Designing a minibinder against an Algibacter DUF4760 protein

The target was a DUF4760 domain-containing protein from Algibacter.

Target sequence: MGTYWLITAIILGAIFTYLNNQKKFVDSFYKNLTDEQLYKETIIILNKILALHDKNSDFIYSGLEDYDDLKQTISVYKESLIKYNFETILKLRSDFAPTGLFQELSIQNEWTEAYTELVDKFNIIYNTIEERLKNYS

Starting binder sequence: SEEFIEELFELAEEIQDILEDAFEDNGDYADVKEAIKGPLRKLIELIAAEKAEDDNDPPITEEQLEELVELILEIVELILESQ

In silico complex, binder last:
């Protein structure tokens, strides 16, 4: 009763909060995650990017050779993110920047709407991790 | 309204019952998330429709609905993993 009642109340609160201010809700969701959870959410973003591609996808302007190259690139990123490696977060910032790997892939493979959502989420994660690192020092 | 509140409590109880049954019977997170998706979408649509009428807001888009469902399911998983 107690735990499941609490979960139900949280669900209702989330719905009302999101409908009242979508951007504030989404920002708050990420800003209240632990460092471990923030790195896990970054891995989820990478898995979504990989899922948008297959062997028939277009890689000609990305600097990647083929789908296997994308898989390997994401795999290396994910192994590093499990270890909370901030340098990988910095590399990902470049990949999400204008003309970066993920923006080019999104244009070539027609997922620019999903790209906008993913980059917005990544930017929130990046800013949260960066701010926390400043406070640790 | 009384009708809105009654429907709200019915959907909330349905979600709570699914959560209680799944975990008392050793359900896993994938089964739980799939089971609550339907009632969760209905609950969001109910609240969004009431808010749109009261506040004269645009209706919730399908993209917003899918985003909110995904975020709520992540919140539920995080809470359940912390047990």
């Amino acid at each position: 009763m107690g735990t499941y009642w609490l979960i139900t109340a949280i669900i209702l609160g989330a719905i009302f909060t999101y409908l009242n201010n979508q951007k504030k809700f989404v920002d708050s969701f990420y800003k209240n995650l632990t460092d471990e959870q923030l790195y896990k959410e970054t891995i989820i973003i990478l898995n979504k990017i990989l899922a948008l591609h297959d062997k028939n996808s277009d890689f000609i302007y990305s600097g990647l050779e083929d789908y296997d190259d994308l898989k390997q690139t994401i795999s290396v990123y994910k192994e590093s993110l499990i270890k909370y490696n901030f340098e990988t977060i910095l590399k990902l910032r470049s990949d999400f920047a204008p003309t970066g790997l993920f923006q080019e892939l999104s244009i070539q493979n027609e997922w620019t709407e999903a790209y906008t959502e993913l980059v917005d989420k990544f930017n929130i994660i990046y800013n949260t991790i960066e701010e926390r690192l400043k406070n640790y020092s | 309204s009384e009708e809105f509140i009654e429907e709200l409590f019915e959907l909330a109880e349905e979600i709570q019952d699914i959560l209680e049954d799944a975990f008392e019977d050793n359900g896993d997170y994938a089964d739980v998330k799939e089971a609550i998706k339907g009632p969760l979408r209905k609950l969001i649509e109910l609240i969004a429709a009431e808010k749109a009428e009261d506040d004269n807001d645009p209706p919730i888009t399908e993209e917003q609905l899918e985003e909110l469902v995904e975020l709520i399911l992540e919140i539920v998983e995080l809470i359940l993993e912390s047990q």

Binding was never measured, and every structure and outcome described here was a computational prediction.

Trial 1. The variant changing leucine 71 to phenylalanine, in the binder's third helix, was predicted to bind more avidly than its parent, the starting design. Leucine had packed against target Phe25 and Phe29; phenylalanine kept both and also reached Val26, Tyr30 and Lys121. The larger ring probably filled this aromatic-rich patch more completely. Although binder Glu63 came near the like-charged target Glu113, the variant became the parent.

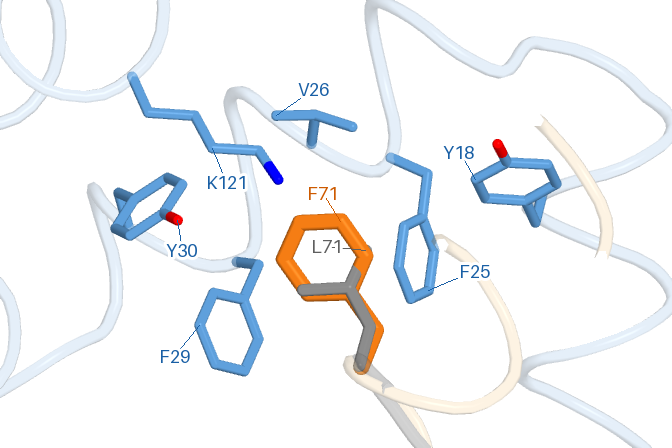
Leucine 71 to phenylalanine, with the old side chain in gray, the new in orange, and target residues including Phe25, Phe29 and Tyr30 in blue. Each close-up shows one of several predicted models, with close polar atoms joined by dashes; some don't hold up in repeat predictions, and the text doesn't count them.

Trial 2. Once phenylalanine 71 was changed to arginine, the predicted interaction was severely undermined. The binder could no longer be placed reliably, so no new contacts could be read. Arginine presumably brought a charge, costly to bury, into the largely nonpolar patch the ring had covered. Phe71 stayed.

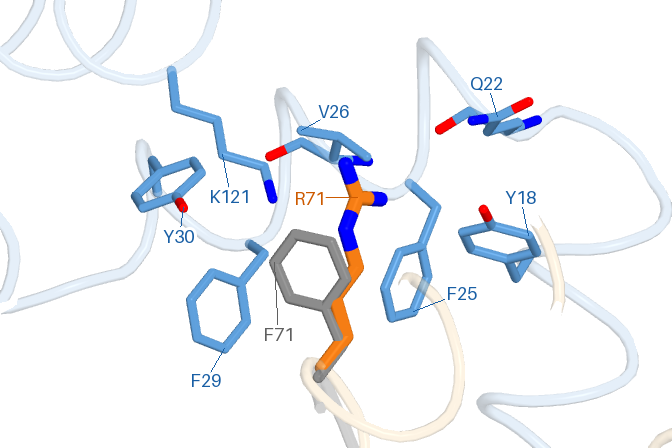
Phenylalanine 71 to arginine, overlaid on the parent's pose, near target Phe25, Val26, Phe29 and Tyr30.

Trial 3. Changing leucine 68 to phenylalanine, also in the third helix, made predicted binding far weaker. Leucine had rested against target Ile15 and Tyr18, whereas the variant had no dependable bound arrangement. A rigid ring may have been too bulky for this space, and the substitution was dropped.

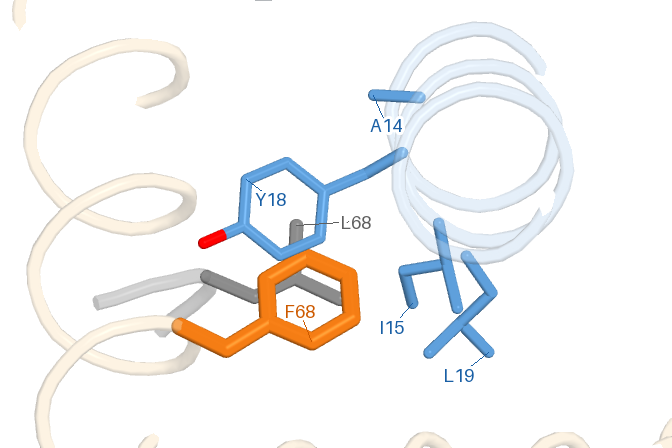
Leucine 68 to phenylalanine, beside target Ala14, Ile15, Tyr18 and Leu19.

Trial 4. Applied to the parent, leucine 68 to isoleucine strongly disfavored modelled binding. Isoleucine kept target Tyr18 but lost Ile15, and binder Gln64 lost its hydrogen bonds to target Tyr18 and Gln22. New contacts elsewhere, including binder Phe71 against target Tyr18, did not compensate. Since isoleucine matches leucine in size but branches nearer the backbone, both substitutions at this position suggested a need for leucine's particular shape. Leu68 was kept.

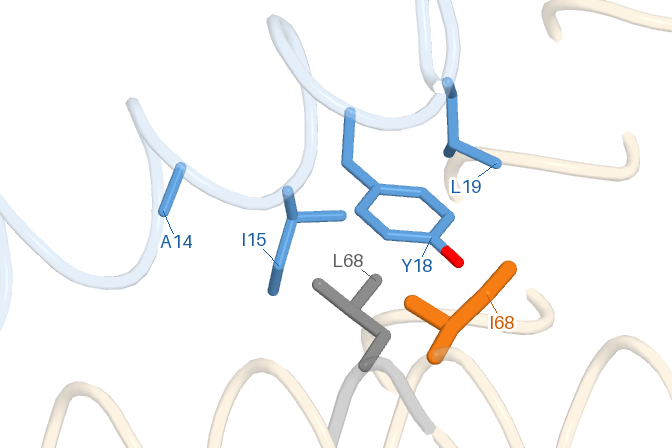
Leucine 68 to isoleucine, beside target Ala14, Ile15, Tyr18 and Leu19.

Trial 5. The alanine 48 to serine variant, altered in the second helix, was expected to bind much less avidly than the parent. Alanine's methyl group had touched target Leu19; with serine, the binder's placement became uncertain. A hydroxyl may have been poorly accommodated in this close, nonpolar contact, and serine also favors helices less than alanine does. Ala48 remained.

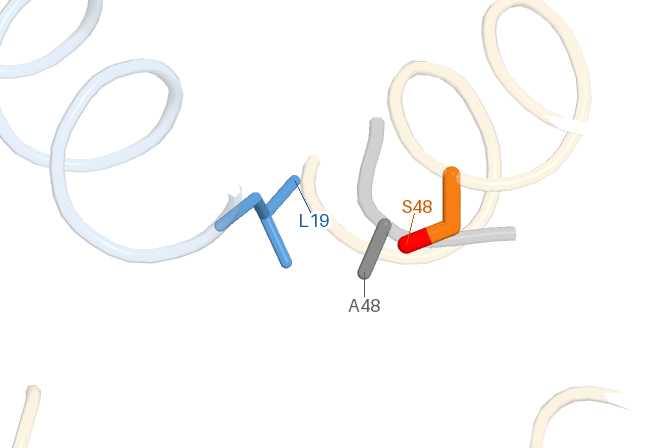
Alanine 48 to serine, next to target Leu19.

Trial 6. With glutamate 20 changed to valine in the first helix, the computed interaction was preserved at about the parent's level. Both side chains lay against target Tyr4, suggesting that this contact did not depend on the charge. The parent was retained.

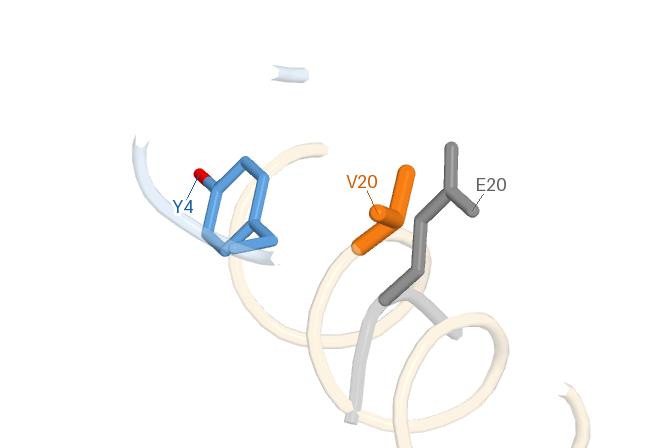
Glutamate 20 to valine, next to target Tyr4.

Trial 7. Changing glutamate 74 to arginine, in the third helix, made predicted binding stronger. Glutamate had touched target Phe29 while sitting near the negative charge of Glu41. Arginine kept the Phe29 contact, reached target Ile44 and formed a salt bridge with Glu41. Turning a repulsion into an attraction was the likely benefit, and this variant became the parent.

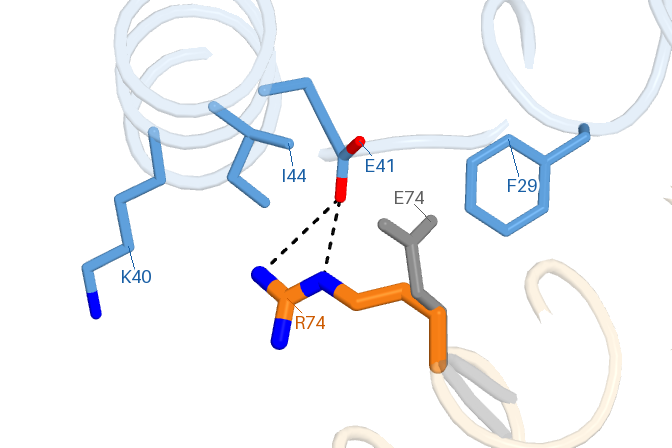
Glutamate 74 to arginine, with target Phe29, Lys40, Glu41 and Ile44.

Trial 8. In the parent's second helix, lysine 51 to leucine was predicted to be binding-neutral. Leucine maintained lysine's contact with target Leu19 and added Phe16, but binder Arg74 lost touch with target Phe29. The gain and loss may have offset each other, and Lys51 stayed.

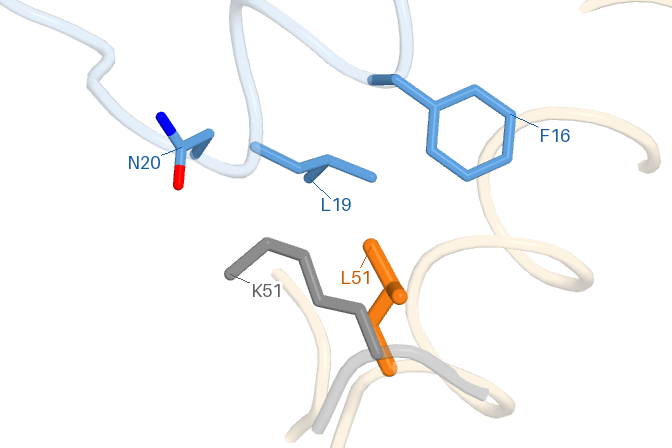
Lysine 51 to leucine, near target Phe16, Leu19 and Asn20.

Trial 9. The glutamate 67 to aspartate variant was expected to bind about as well as the parent. The shorter acid, in the third helix, kept the hydrogen bond to target Tyr18 and the salt bridge to Lys121, which perhaps sufficed. It lost the hydrogen bond to target Gln22 and sat near the like-charged Glu117, while binder Gln64 stopped packing against target Tyr18. The substitution was not adopted.

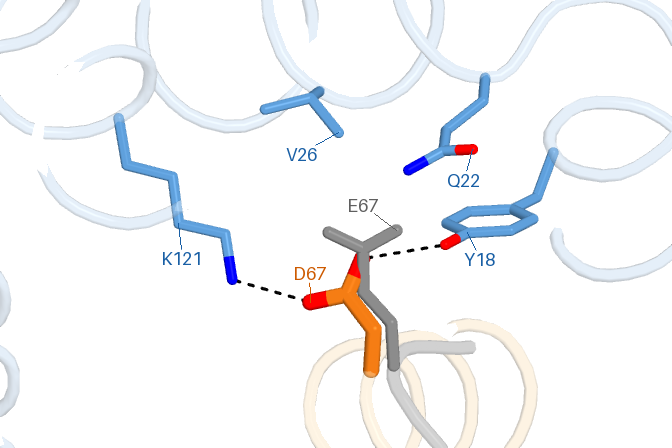
Glutamate 67 to aspartate, among target Tyr18, Gln22, Val26 and Lys121.

Trial 10. After leucine 8 was changed to isoleucine in the first helix, the modelled interaction remained much as in the parent. Either residue only grazed target Leu12, so the position of the branch probably mattered little. Leu8 was kept.

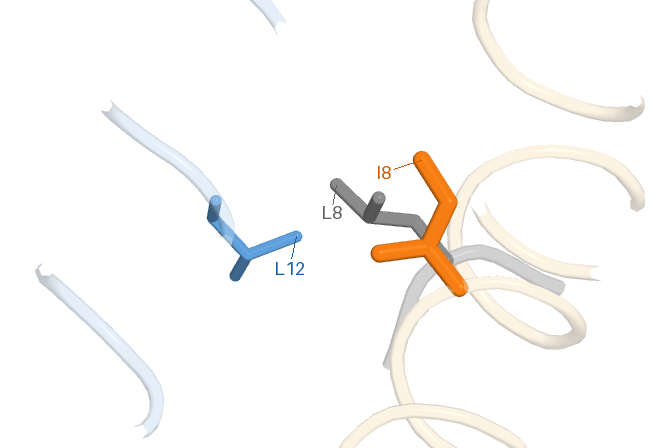
Leucine 8 to isoleucine, near target Leu12.

Trial 11. Changing phenylalanine 23 to leucine, in the first helix, made no appreciable difference to predicted binding. Leucine packed against target Tyr4 as phenylalanine had, implying that a nonpolar surface could serve without being aromatic. The parent stood.

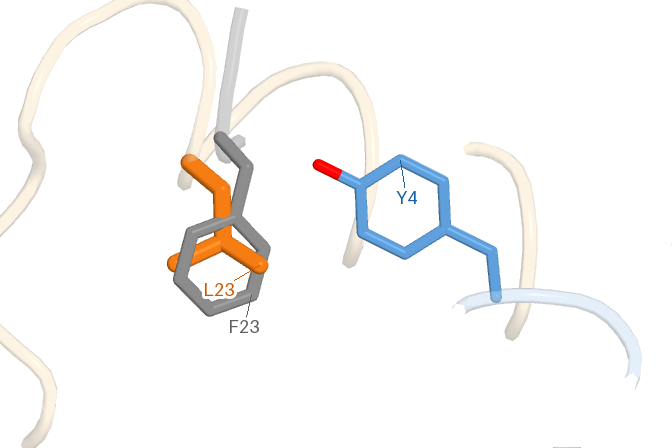
Phenylalanine 23 to leucine, beside target Tyr4.

Trial 12. Applied to the parent's third helix, glutamate 70 to aspartate was neutral for computed binding. Both acids formed a salt bridge with target Lys48, whose flexible side chain could presumably accommodate a shorter partner. Glu70 remained.

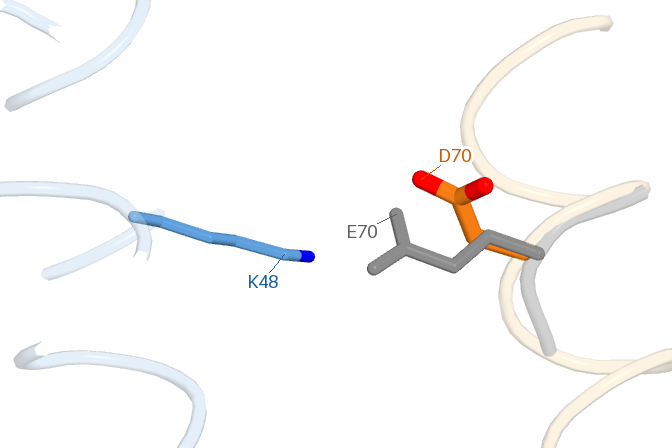
Glutamate 70 to aspartate, with target Lys48.

Trial 13. The isoleucine 79 to valine variant was predicted to bind about as avidly as the parent. Near the end of the third helix, isoleucine had touched target Ile7 and Ile10, while the smaller valine reached only Ile7. A new contact between binder Gln83 and target Thr3 may have made up the difference. The substitution was not carried forward.

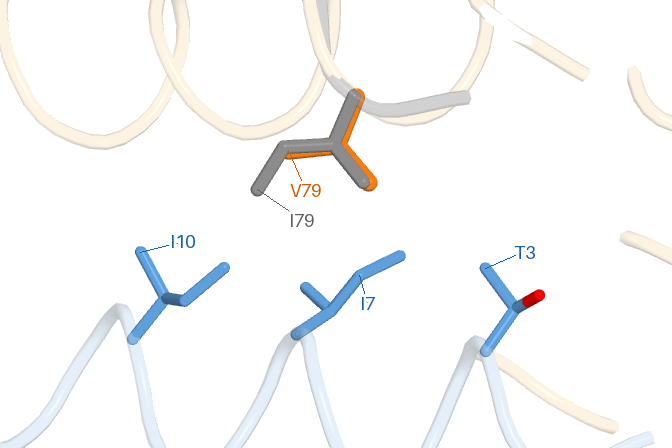
Isoleucine 79 to valine, near target Thr3, Ile7 and Ile10.

Trial 14. Once leucine 19 was changed to methionine in the binder's first helix, the predicted interaction was essentially preserved. Both residues lay against target Tyr4 and Ile7, so the flexible, nonpolar methionine apparently did the same job. The parent was unchanged.

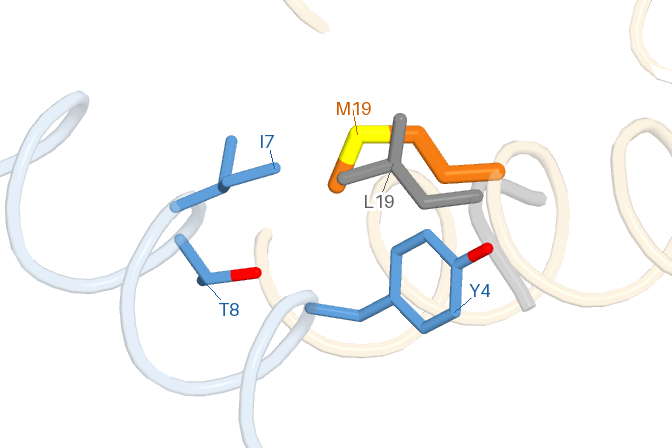
Leucine 19 to methionine, with target Tyr4, Ile7 and Thr8.

Trial 15. Together, glutamine 16 to asparagine in the first helix and leucine 78 to isoleucine in the third made predicted binding stronger. Asparagine retained the packing against target Tyr4 and Trp5 and the hydrogen bond to the Trp5 backbone, but lost a hydrogen bond to Thr8. Isoleucine kept target Gln37 and lost Phe29. These losses did not explain the improvement, and neither substitution could be credited alone. Both passed into the new parent.

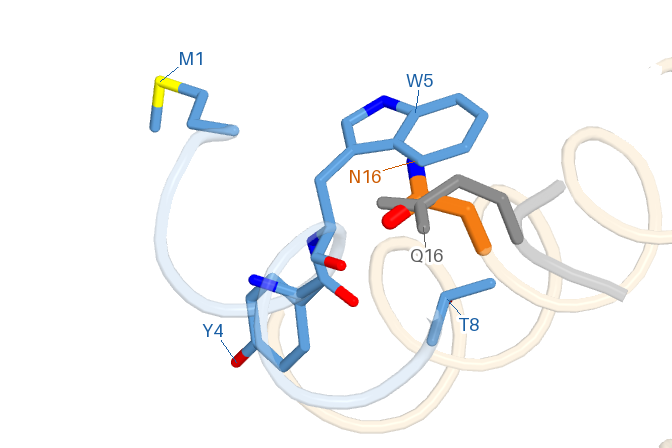
Glutamine 16 to asparagine, among target Met1, Tyr4, Trp5 and Thr8.

Trial 16. Introduced into this parent, phenylalanine 23 to tyrosine was modelled as binding-neutral. The ring still rested on target Tyr4, and its hydroxyl added no contact. As with leucine earlier, the position appeared tolerant of another large side chain. Phe23 stayed.

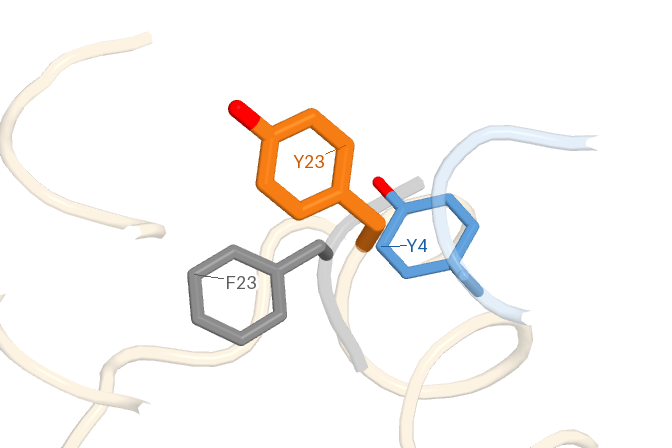
Phenylalanine 23 to tyrosine, beside target Tyr4.

Trial 17. The variant combining isoleucine 15 to lysine, in the binder's first helix, with isoleucine 78 to methionine was expected to bind less avidly than the parent. Binder Ile15 had brushed target Thr8 and Ile11, whereas lysine made no lasting contact. Methionine kept target Gln37 and added Leu33; binder Asn16 also gained a hydrogen bond to target Thr8, and binder Val76 reached target Ile7. Losing a nonpolar residue at position 15 may have outweighed these gains, but the two effects could not be separated. Neither substitution was kept.

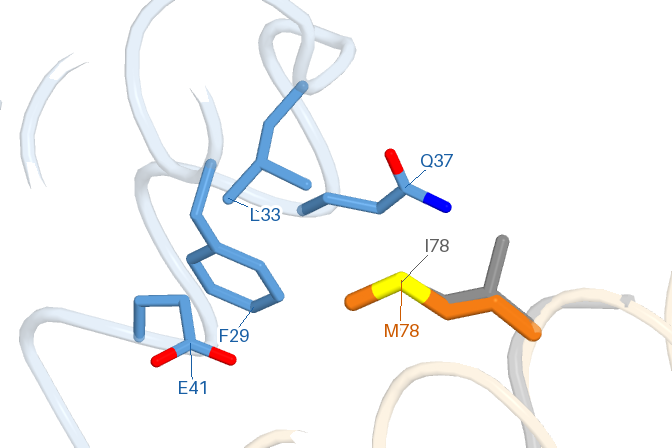
Isoleucine 78 to methionine, near target Phe29, Leu33, Gln37 and Glu41.

Trial 18. When binder isoleucine 15 was changed to serine, the computed interaction was undermined. Serine still skimmed target Thr8 but no longer Ile11, and binder Leu43 lost its contact with the target's own Ile15. The binder's isoleucine may therefore have supported neighboring packing despite its slight direct contact, an inference that also fitted the lysine variant. The parent was retained.

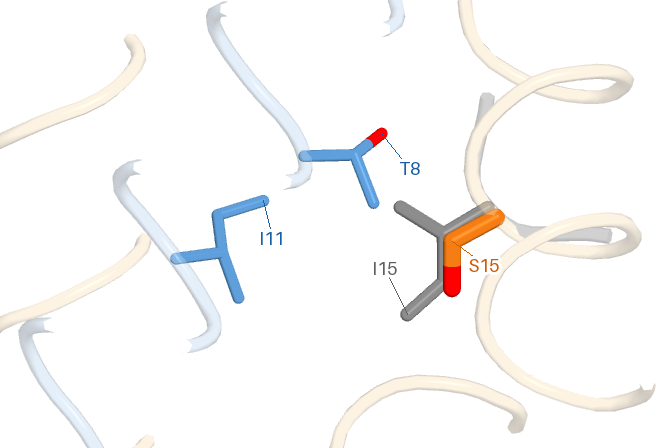
Isoleucine 15 to serine, near target Thr8 and Ile11.

Trial 19. Changing phenylalanine 4 to tyrosine in the first helix and isoleucine 72 to leucine in the third left predicted binding about the same. Phenylalanine had made no persistent contact, and tyrosine only grazed target Phe16. Leucine, like isoleucine, met target Ile11 and Ile15, while binder Leu40 gained a contact with target Ile11. The nonpolar packing seemed largely conserved, and neither substitution was adopted.

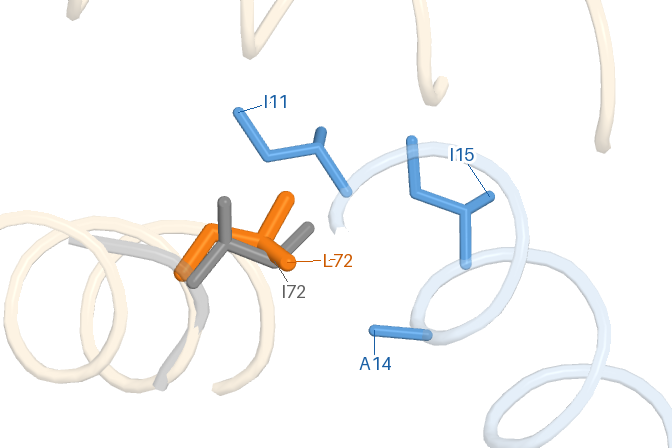
Isoleucine 72 to leucine, with target Ile11, Ala14 and Ile15.

The best design came from trial 15 and carried glutamine 16 to asparagine, leucine 71 to phenylalanine, glutamate 74 to arginine and leucine 78 to isoleucine. It was predicted to bind far better than the starting design, with a confidently modelled interface.

Final binder sequence: SEEFIEELFELAEEINDILEDAFEDNGDYADVKEAIKGPLRKLIELIAAEKAEDDNDPPITEEQLEELVEFILRIVEIILESQ

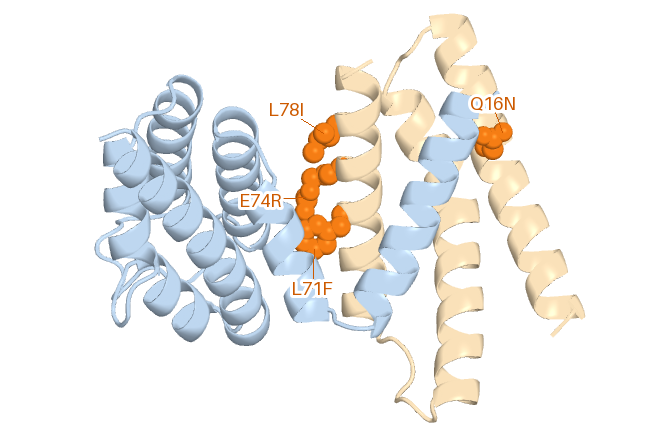
The final complex, with the target in pale blue, the binder in pale orange, and side chains that differ from the start as orange spheres.

Overall, the predictions favored a closely fitted nonpolar surface along the target's helices. On the binder, this meant an aromatic ring at 71 against target Phe25, Phe29 and Tyr30, leucine at 68 against target Ile15 and Tyr18, and a small nonpolar alanine at 48 against target Leu19, with isoleucine at 15 apparently in support. Around this core, they favored a positive residue at 74 opposite target Glu41, and binder Asn16 and Ile78 as a pair. Either acid served at binder positions 67 and 70, facing target Lys121 and Lys48 respectively, and positions 4, 8, 19, 20, 23, 51, 72 and 79 tolerated the substitutions tried without benefit. The predictions argued against arginine at 71, a ring or an early branch at 68, serine at 48, a polar residue at 15, and an acid facing target Glu41.